# Fitting a Nanobody to the Helices of an ArsR-Type Protein

A glutamate sits partway along a helix near the target's C-terminus, its acidic side chain set between an isoleucine one turn earlier and a leucine one turn later. This mix of charged and oily surface belongs to a bacterial HTH arsR-type domain-containing protein, and the binder was a 118-residue nanobody. Every structure and binding effect described here was computed, and none was measured.

Target sequence: MPKRVIKSVADLFGVLSNPIRLQIIILLSEGEKDVKEIHEQLGLSSSNVSQHLAILRTHHLVDLRREGTHVFYKLHTKKVIDVIRKAIELFELELSEAEAIREIIDKVRI

Starting nanobody: QVQLVETGGGLVQAGGSLRLSCATSGFTLSIFRSGWYRQAPGKERELVASITVGGITKYADSVKGRFTISRDNAKNTISLEMNSLKPDDTAVYYCNIRLLGPDLFDNWGQGTQVTVSS

Predicted structure:
């Protein structure tokens, strides 16, 4: 049981560890978008974006809806945004600690 | 689609107070660093106040103790409460959001004029 859950959580972080996929998720937090909107805003090819969207869909982070010749994507759940927010908060703490250490070093060298 | 709209500027006497509001739409405010900047005529735009994703605030030395930044993620608003206003606070005030830095998802409002008379 614990090994299977740990692997699933690790696989989720593996999916999130790509900068392009993070940017796609952030764009989709604004609302439903088609592939054209996503690749134009990111400055990437539509085939590159489509490959990342397929990965996100396979891991149940996005859903697709077809309307005629258009395919639209949305977040499966906004809970993935909570994960990204906590990761950003953790990164912000890391930066604050590095700044505090630098200030201590500067005071000693006076 | 991404919009930031500032309100609350105007003319006020020195020692007075104003509350600026930035209505945001088209993005998830809670994952962005937010800030207020100002630009007086002939000067460069300067940071007035910022608030991190985690809620840590920073202020320019010239406004510490007088200004307060806040953010309401549920209402999609960023606010700047300005007290004890001085003529030197006269500027156009801009709200801004960005993801960790100026390179990605850096967006600005149109600005609101604050004029402090003596």
């Amino acid at each position: 049981m614990p090994k299977r859950v740990i692997k699933s959580v690790a696989d989720l972080f593996g999916v999130l560890s790509n900068p392009i996929r993070l940017q796609i998720i952030i764009l989709l937090s604004e609302g439903e978008k088609d592939v054209k909107e996503i690749h134009e805003q990111l400055g990437l090819s539509s085939s590159n974006v489509s490959q990342h969207l397929a990965i996100l869909r396979t891991h149940h982070l996005v859903d697709l809806r077809r309307e005629g010749t258009h395919v639209f994507y949305k977040l499966h759940t906004k809970k993935v945004i909570d994960v990204i927010r906590k990761a950003i908060e953790l990164f912000e703490l890391e930066l604050s600690e590095a700044e505090a250490i630098r200030e201590i070093i500067d005071k000693v060298r006076i | 689609q991404v919009q930031l709209v500032e309100t609350g500027g105007g003319l006020v006497q020195a020692g007075g107070s104003l509350r600026l509001s930035c209505a945001t739409s088209g993005f998830t405010l809670s994952i962005f660093r937010s800030g207020w900047y100002r630009q007086a005529p002939g000067k460069e735009r300067e940071l007035v106040a910022s608030i991190t994703v985690g809620g840590i605030t920073k202020y320019a030395d010239s406004v510490k103790g007088r200004f307060t930044i806040s953010r309401d993620n549920a209402k999609n608003t960023i606010s700047l409460e300005m007290n004890s206003l001085k003529p030197d606070d006269t500027a156009v005030y801009y709200c801004n959001i960005r993801l960790l830095g100026p390179d990605l998802f850096d967006n600005w409002g149109q600005g609101t004029q604050v004029t402090v008379s003596s």

Residues are numbered sequentially along each chain, without an antibody numbering scheme. Each round altered the running best, and all changes were in the nanobody's binding loops, CDR1, CDR2 and CDR3.

## The three binding loops

Round 1 made L99Y in CDR3. The starting design could not be placed reliably on the target, so Leu99 had no known partners. By the model, the variant was less likely to bind. Its position was just as uncertain, leaving no contacts to explain the loss.

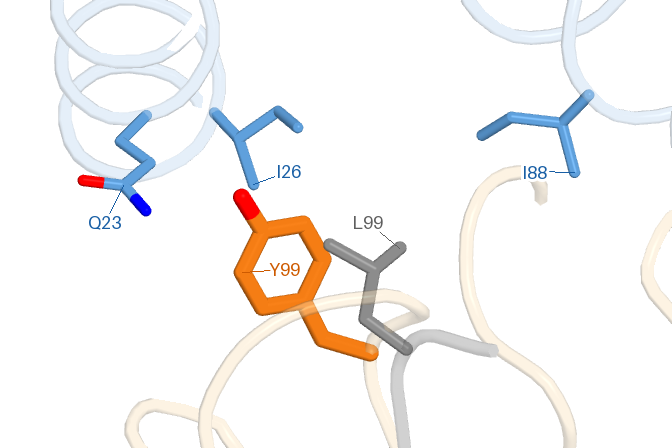
L99Y near target Gln23, Ile26 and Ile88, with the old side chain in gray, the new one in orange and target residues in blue. Each close-up shows one of several predicted models, with close polar atoms joined by dashes; the description keeps to bonds found in a majority of the models.

Round 2 tried I31N in CDR1, where Ile31 likewise had no established contacts. The predicted chance of binding fell, and the nanobody still found no definite placement. Asparagine is about as large as isoleucine but polar, so the lost hydrophobic surface may have mattered.

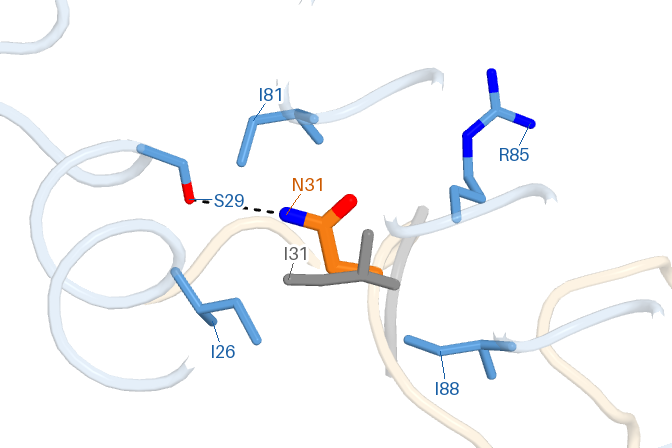
I31N with target Ile26, Ser29, Ile81, Arg85 and Ile88.

Round 3 replaced three phenylalanines, none with known partners, through F27L+F32W+F105R. The model judged this design less likely to bind as well. With no dependable structure, the loss could not be traced to any one change, and the starting design remained the running best.

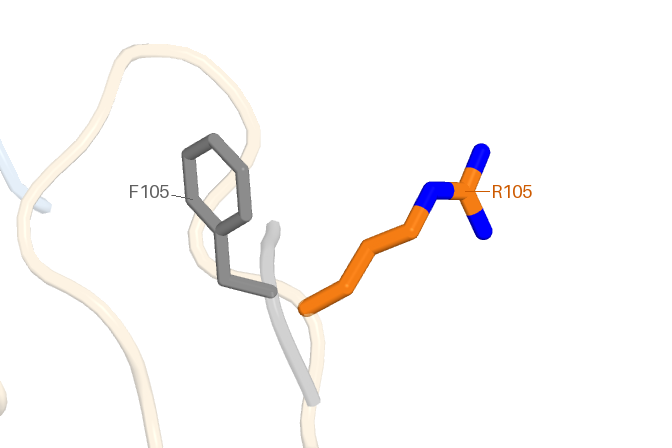
F105R, with the old binder laid onto the new pose and no target residue near enough to draw.

Round 4 introduced T52W in CDR2, replacing a small threonine whose surroundings were undefined. The nanobody became far more likely to bind, by the model, and this variant became the running best. It now had a definite pose, with Trp52 lying against target Glu92 and Leu95. The broad indole ring probably helped by covering both the leucine and the nonpolar stem of the glutamate.

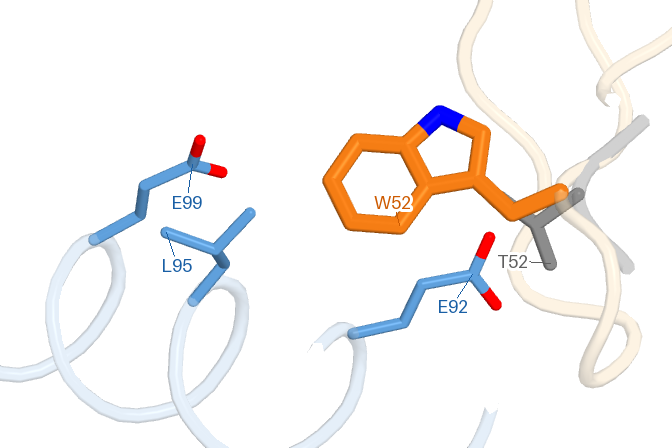
T52W with target Glu92, Leu95 and Glu99.

## CDR1 and CDR3 along the target's helices

In round 5, T28I altered a CDR1 threonine that only grazed target Ser29 and Ile81. Modelled binding was about as likely as before, so the change was set aside. Ile28 did sit more snugly against both residues, but closer packing alone brought no evident benefit.

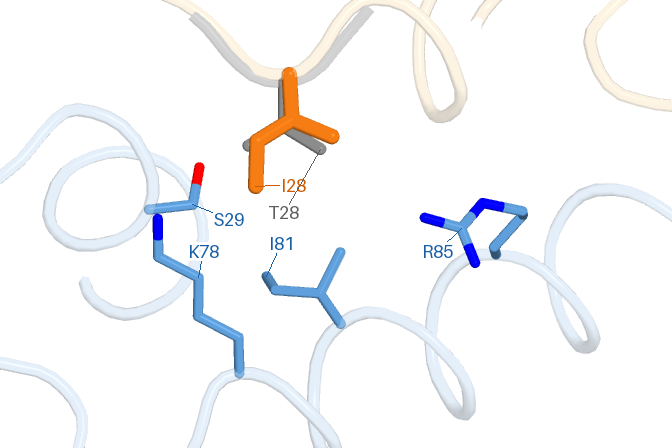
T28I with target Ser29, Lys78, Ile81 and Arg85.

Round 6 tested L104R in CDR3, where Leu104 rested against target Gln23 and Leu42. This left the nanobody far less likely to bind in the model, and its placement became uncertain. A long, charged side chain was presumably a poor substitute beside the target's leucine.

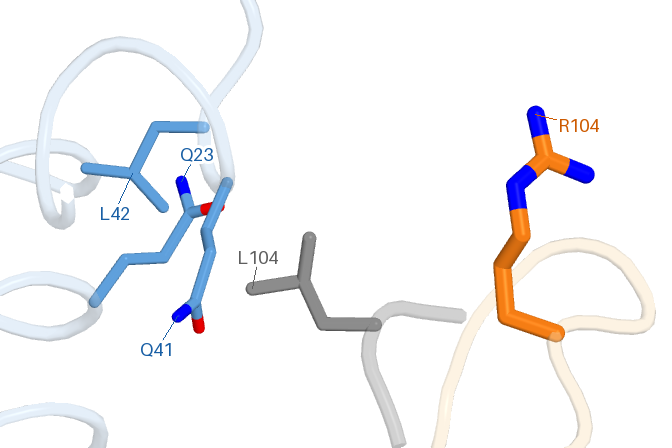
L104R, laid onto the earlier design's pose, with target Gln23, Gln41 and Leu42.

Round 7 combined G26A+T28K+W52N+L104H. Gly26 had brushed target Glu30, and Thr28 had brushed Ser29 and Ile81. Trp52 had covered Glu92 and Leu95, while Leu104 met Gln23 and Leu42. The computed likelihood of binding dropped sharply, and no reliable pose remained. Removing two hydrophobic anchors at once was a plausible cause, though the four changes could not be separated.

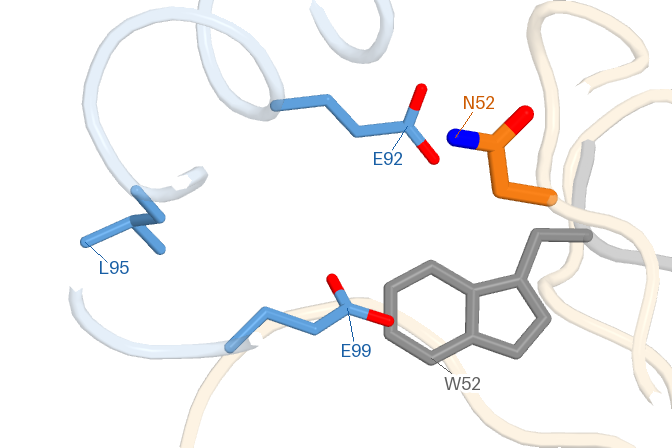
W52N with target Glu92, Leu95 and Glu99.

Round 8 applied G26P+F27K+L104M. Gly26 and Phe27 both skimmed target Glu30, and Leu104 lay against Gln23 and Leu42. Binding was predicted to be far less likely, with no settled placement. Methionine kept position 104 hydrophobic and lysine offered a charge complementary to Glu30, yet the combination failed, possibly because proline constrained the CDR1 backbone.

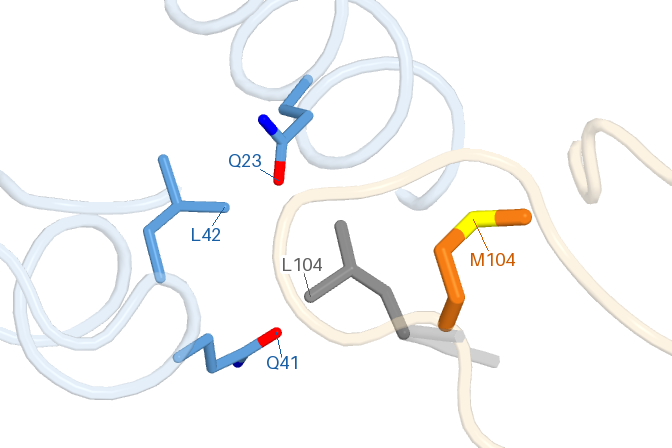
L104M, laid onto the earlier design's pose, with target Gln23, Gln41 and Leu42.

## CDR2 and its flanking loops

Round 9 brought together S34A+W52T+I56R+L100I. Ser34 had no lasting partner, Trp52 covered target Glu92 and Leu95, Ile56 grazed Glu92 and Ser96, and Leu100 leaned on Phe91. The model rated the result less likely to bind, although it kept a pose.

Thr52 touched and hydrogen-bonded to Glu92 but did not reach Leu95, while Ile100 met Phe91, Glu92 and Leu95. Ala34 stayed out of contact, and Arg56 only skimmed Glu92, Leu93 and Ser96. Elsewhere, binder Ser30 lost its hydrogen bond to Arg85 and binder Leu104 left Leu42. Given round 4, giving up the tryptophan probably contributed to the decline.

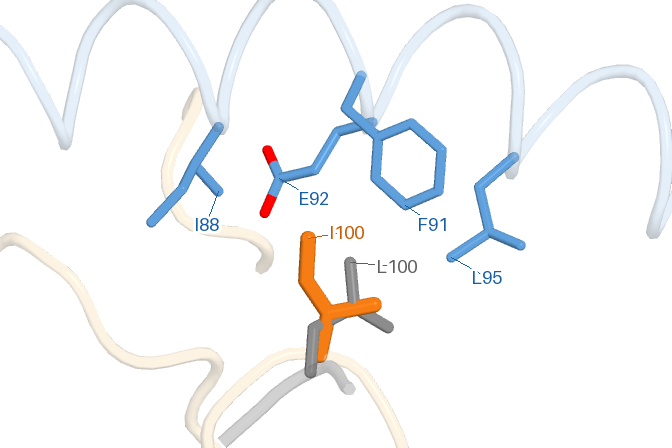
L100I with target Ile88, Phe91, Glu92 and Leu95.

Round 10 made the single change V53D. Val53 nestled against target Arg85, Ile88 and Glu92, and its backbone hydrogen-bonded to Glu92. By the model, the variant was far less likely to bind, and it lost its defined pose. Aspartate might have paired with Arg85, but it also brought a negative charge toward Glu92 and the hydrophobic Ile88, which probably cost more.

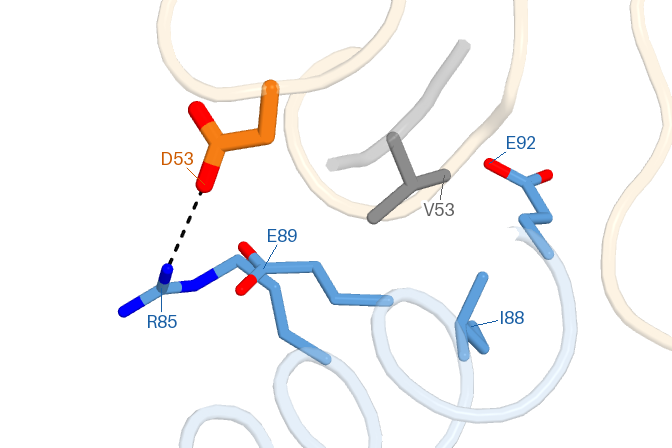
V53D with target Arg85, Ile88, Glu89 and Glu92.

Round 11 used G26R+F27R+L104Q, replacing the two CDR1 residues that lightly touched target Glu30 and the leucine that met Gln23 and Leu42. Predicted binding became much less likely, and the nanobody could no longer be placed with confidence. Arginines near Glu30 were evidently not enough to offset the costs, which may have included losing the hydrophobic side chains at positions 27 and 104.

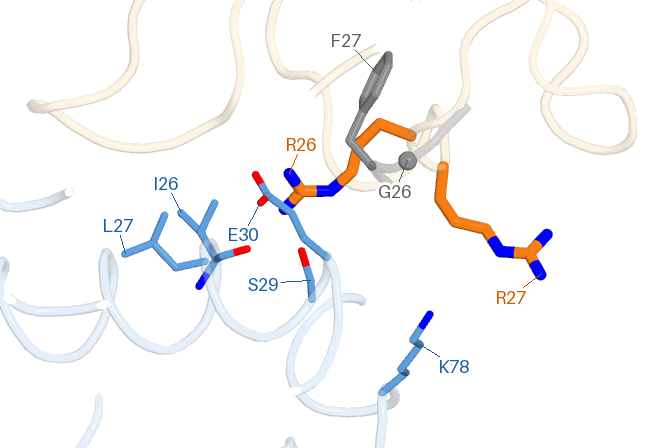
G26R and F27R, laid onto the earlier design's pose, with target Ile26, Leu27, Ser29, Glu30 and Lys78.

Round 12 comprised V53L+I56V+K58Y+L100D. Val53 had fitted against target Arg85, Ile88 and Glu92, and Ile56 had grazed Glu92 and Ser96. Lys58 had formed a salt bridge with Glu99, and Leu100 had contacted Phe91. The model's verdict was a design far less likely to bind, with no trustworthy pose. The set removed a charge pair, put an acid where an aromatic ring had been the partner and enlarged residue 53, any of which could have hurt.

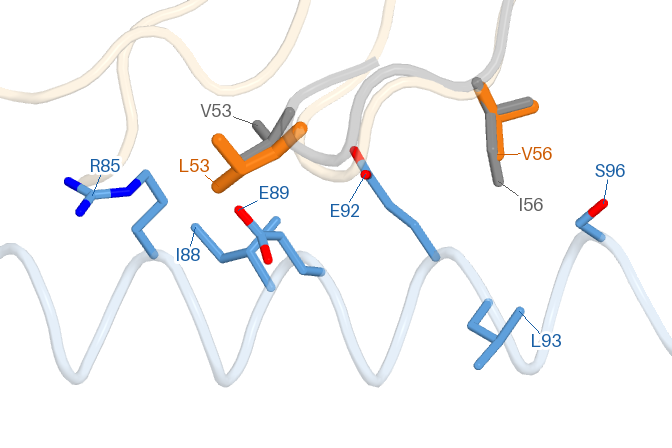
V53L and I56V, laid onto the earlier design's pose, with target Arg85, Ile88, Glu89, Glu92, Leu93 and Ser96.

Round 13 tried V53I alone, adding one carbon to the valine seated against target Arg85, Ile88 and Glu92. The modelled chance of binding fell steeply. Ile53 nonetheless kept the same neighbors and the backbone hydrogen bond to Glu92. Binder Arg33 gained a salt bridge with Glu92, while binder Ser30 lost its hydrogen bond to Arg85. These contacts did not explain so large a loss, although a snug site with little room beyond valine would fit the isoleucine and leucine results, with charge an added problem for aspartate.

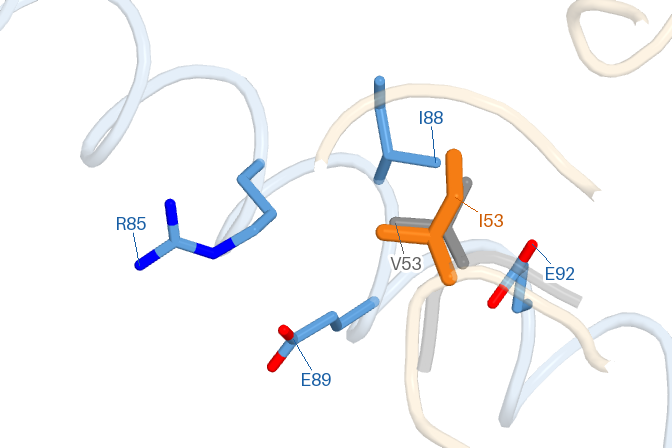
V53I with target Arg85, Ile88, Glu89 and Glu92.

Round 14 joined S30G+I31F+I56S. Ser30 had hydrogen-bonded to target Arg85, Ile31 had pressed against Ile26 and Arg85, and Ile56 had skimmed Glu92 and Ser96. The design was far less likely to bind, according to the model, and its pose was unresolved. Glycine lacks serine's hydroxyl and phenylalanine needs more room than isoleucine, so the fit around Arg85 may have suffered twice over.

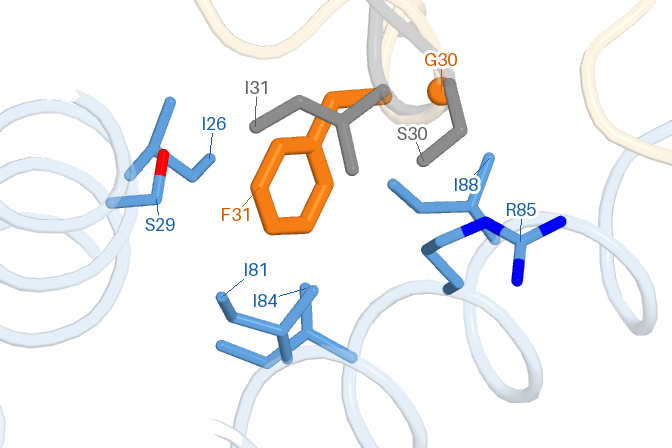
S30G and I31F with target Ile26, Ser29, Ile81, Ile84, Arg85 and Ile88.

## The rim of the interface

Round 15 made T28I+P102Y+D106E. Thr28 lightly touched target Ser29 and Ile81, Pro102 grazed Gln23, and Asp106 had no regular partner. The model found this variant more likely to bind, and it became the running best with all three changes.

Ile28 settled against Ser29, Lys78 and Ile81, whereas neither Tyr102 nor Glu106 held a consistent contact. Binder Val2 now met Glu30 and binder Phe105 met Gln23, though Leu104 slipped off Leu42. Because T28I alone had been neutral, the gain probably involved the CDR3 changes, perhaps through a shift in how the loop sat.

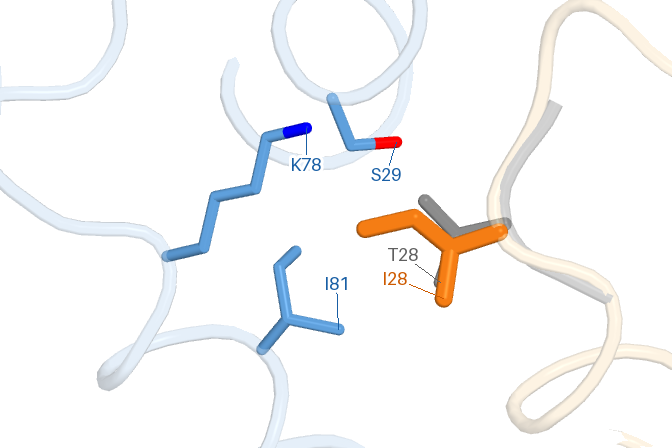
T28I with target Ser29, Lys78 and Ile81.

Round 16 tested G26V at the glycine that brushed target Glu30. Binding became less likely by the model, and the change was discarded. Val26 found no stable partner, and although binder Phe27 gained contact with Lys78, binder Val2 lost Glu30. Glycine may have allowed a backbone shape that other residues adopt less easily, which would also fit the sets containing alanine, proline or arginine here.

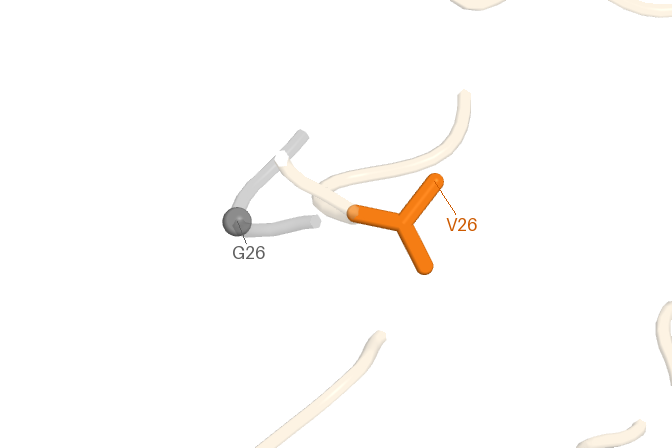
G26V, with no target residue close enough to be drawn.

Round 17 combined I56R+L100I+D103P+L104I. Ile56 grazed target Glu92 and Ser96, Leu100 by now lay against Ile88, Asp103 had no lasting contact, and Leu104 rested on Gln23. The resulting nanobody was predicted to be more likely to bind, and all four changes were kept.

Arg56 lay along Ser96, hydrogen-bonded to it and formed a salt bridge with Glu99. Ile100 and Pro103 made no persistent contacts, and Ile104 only skimmed Gln23, Gln41 and Leu42. Arginine's reach and charge suited this acidic stretch, making it a plausible contributor, but it was never tested alone. In round 9, among different changes and without Trp52, it had made only glancing contacts.

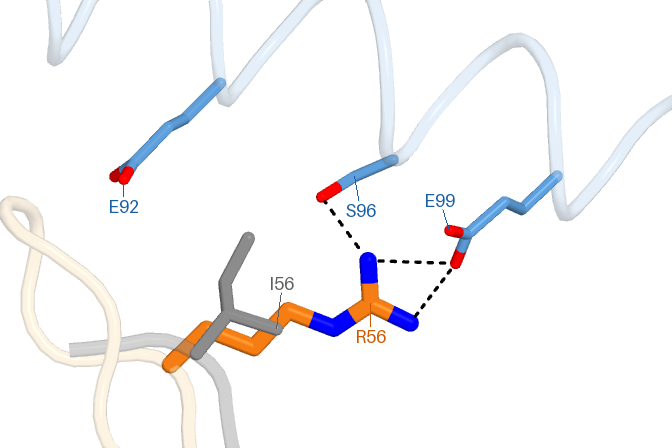
I56R with target Glu92, Ser96 and Glu99.

## The complete interface

The round 17 design was the best overall, carrying T28I+T52W+I56R+L100I+P102Y+D103P+L104I+D106E. By the model, it was far more likely to bind than the starting nanobody, and its interface was confidently predicted.

Final nanobody: QVQLVETGGGLVQAGGSLRLSCATSGFILSIFRSGWYRQAPGKERELVASIWVGGRTKYADSVKGRFTISRDNAKNTISLEMNSLKPDDTAVYYCNIRLIGYPIFENWGQGTQVTVSS

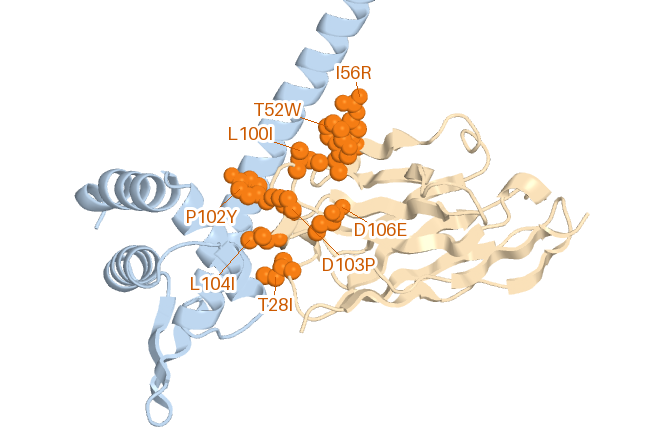
The whole final complex, with the target in pale blue, the binder in pale orange and side chains that differ from the start as orange spheres.

## What this target wants from a binder

The predictions favor a CDR2 fitted closely around target Glu92. Binder position 52 did best with a broad aromatic ring spanning Glu92 and Leu95, the only single change that improved predicted binding. Position 53 favored a compact valine against Ile88, with the backbones of Val53 and Gly54 hydrogen-bonding to Glu92. Long, positive side chains at 56 and 58 complemented target Glu99.

In CDR1, the modelled interface used a small hydrogen-bonding serine at 30 for target Arg85, and isoleucines at 28 and 31 around Ile81. In CDR3, it placed hydrophobic and aromatic side chains, Leu99, Tyr102 and Phe105, over the patch formed by target Gln23, Ile26 and Leu27. Framework Val2 covered target Glu30 at the edge.

The predictions argue against charge or extra bulk at binder position 53, arginine at 104, where leucine or isoleucine served, and replacing the glycine at 26. They also discourage judging a change by its new contacts alone, since tighter packing or an added salt bridge did not always make binding more likely in the model.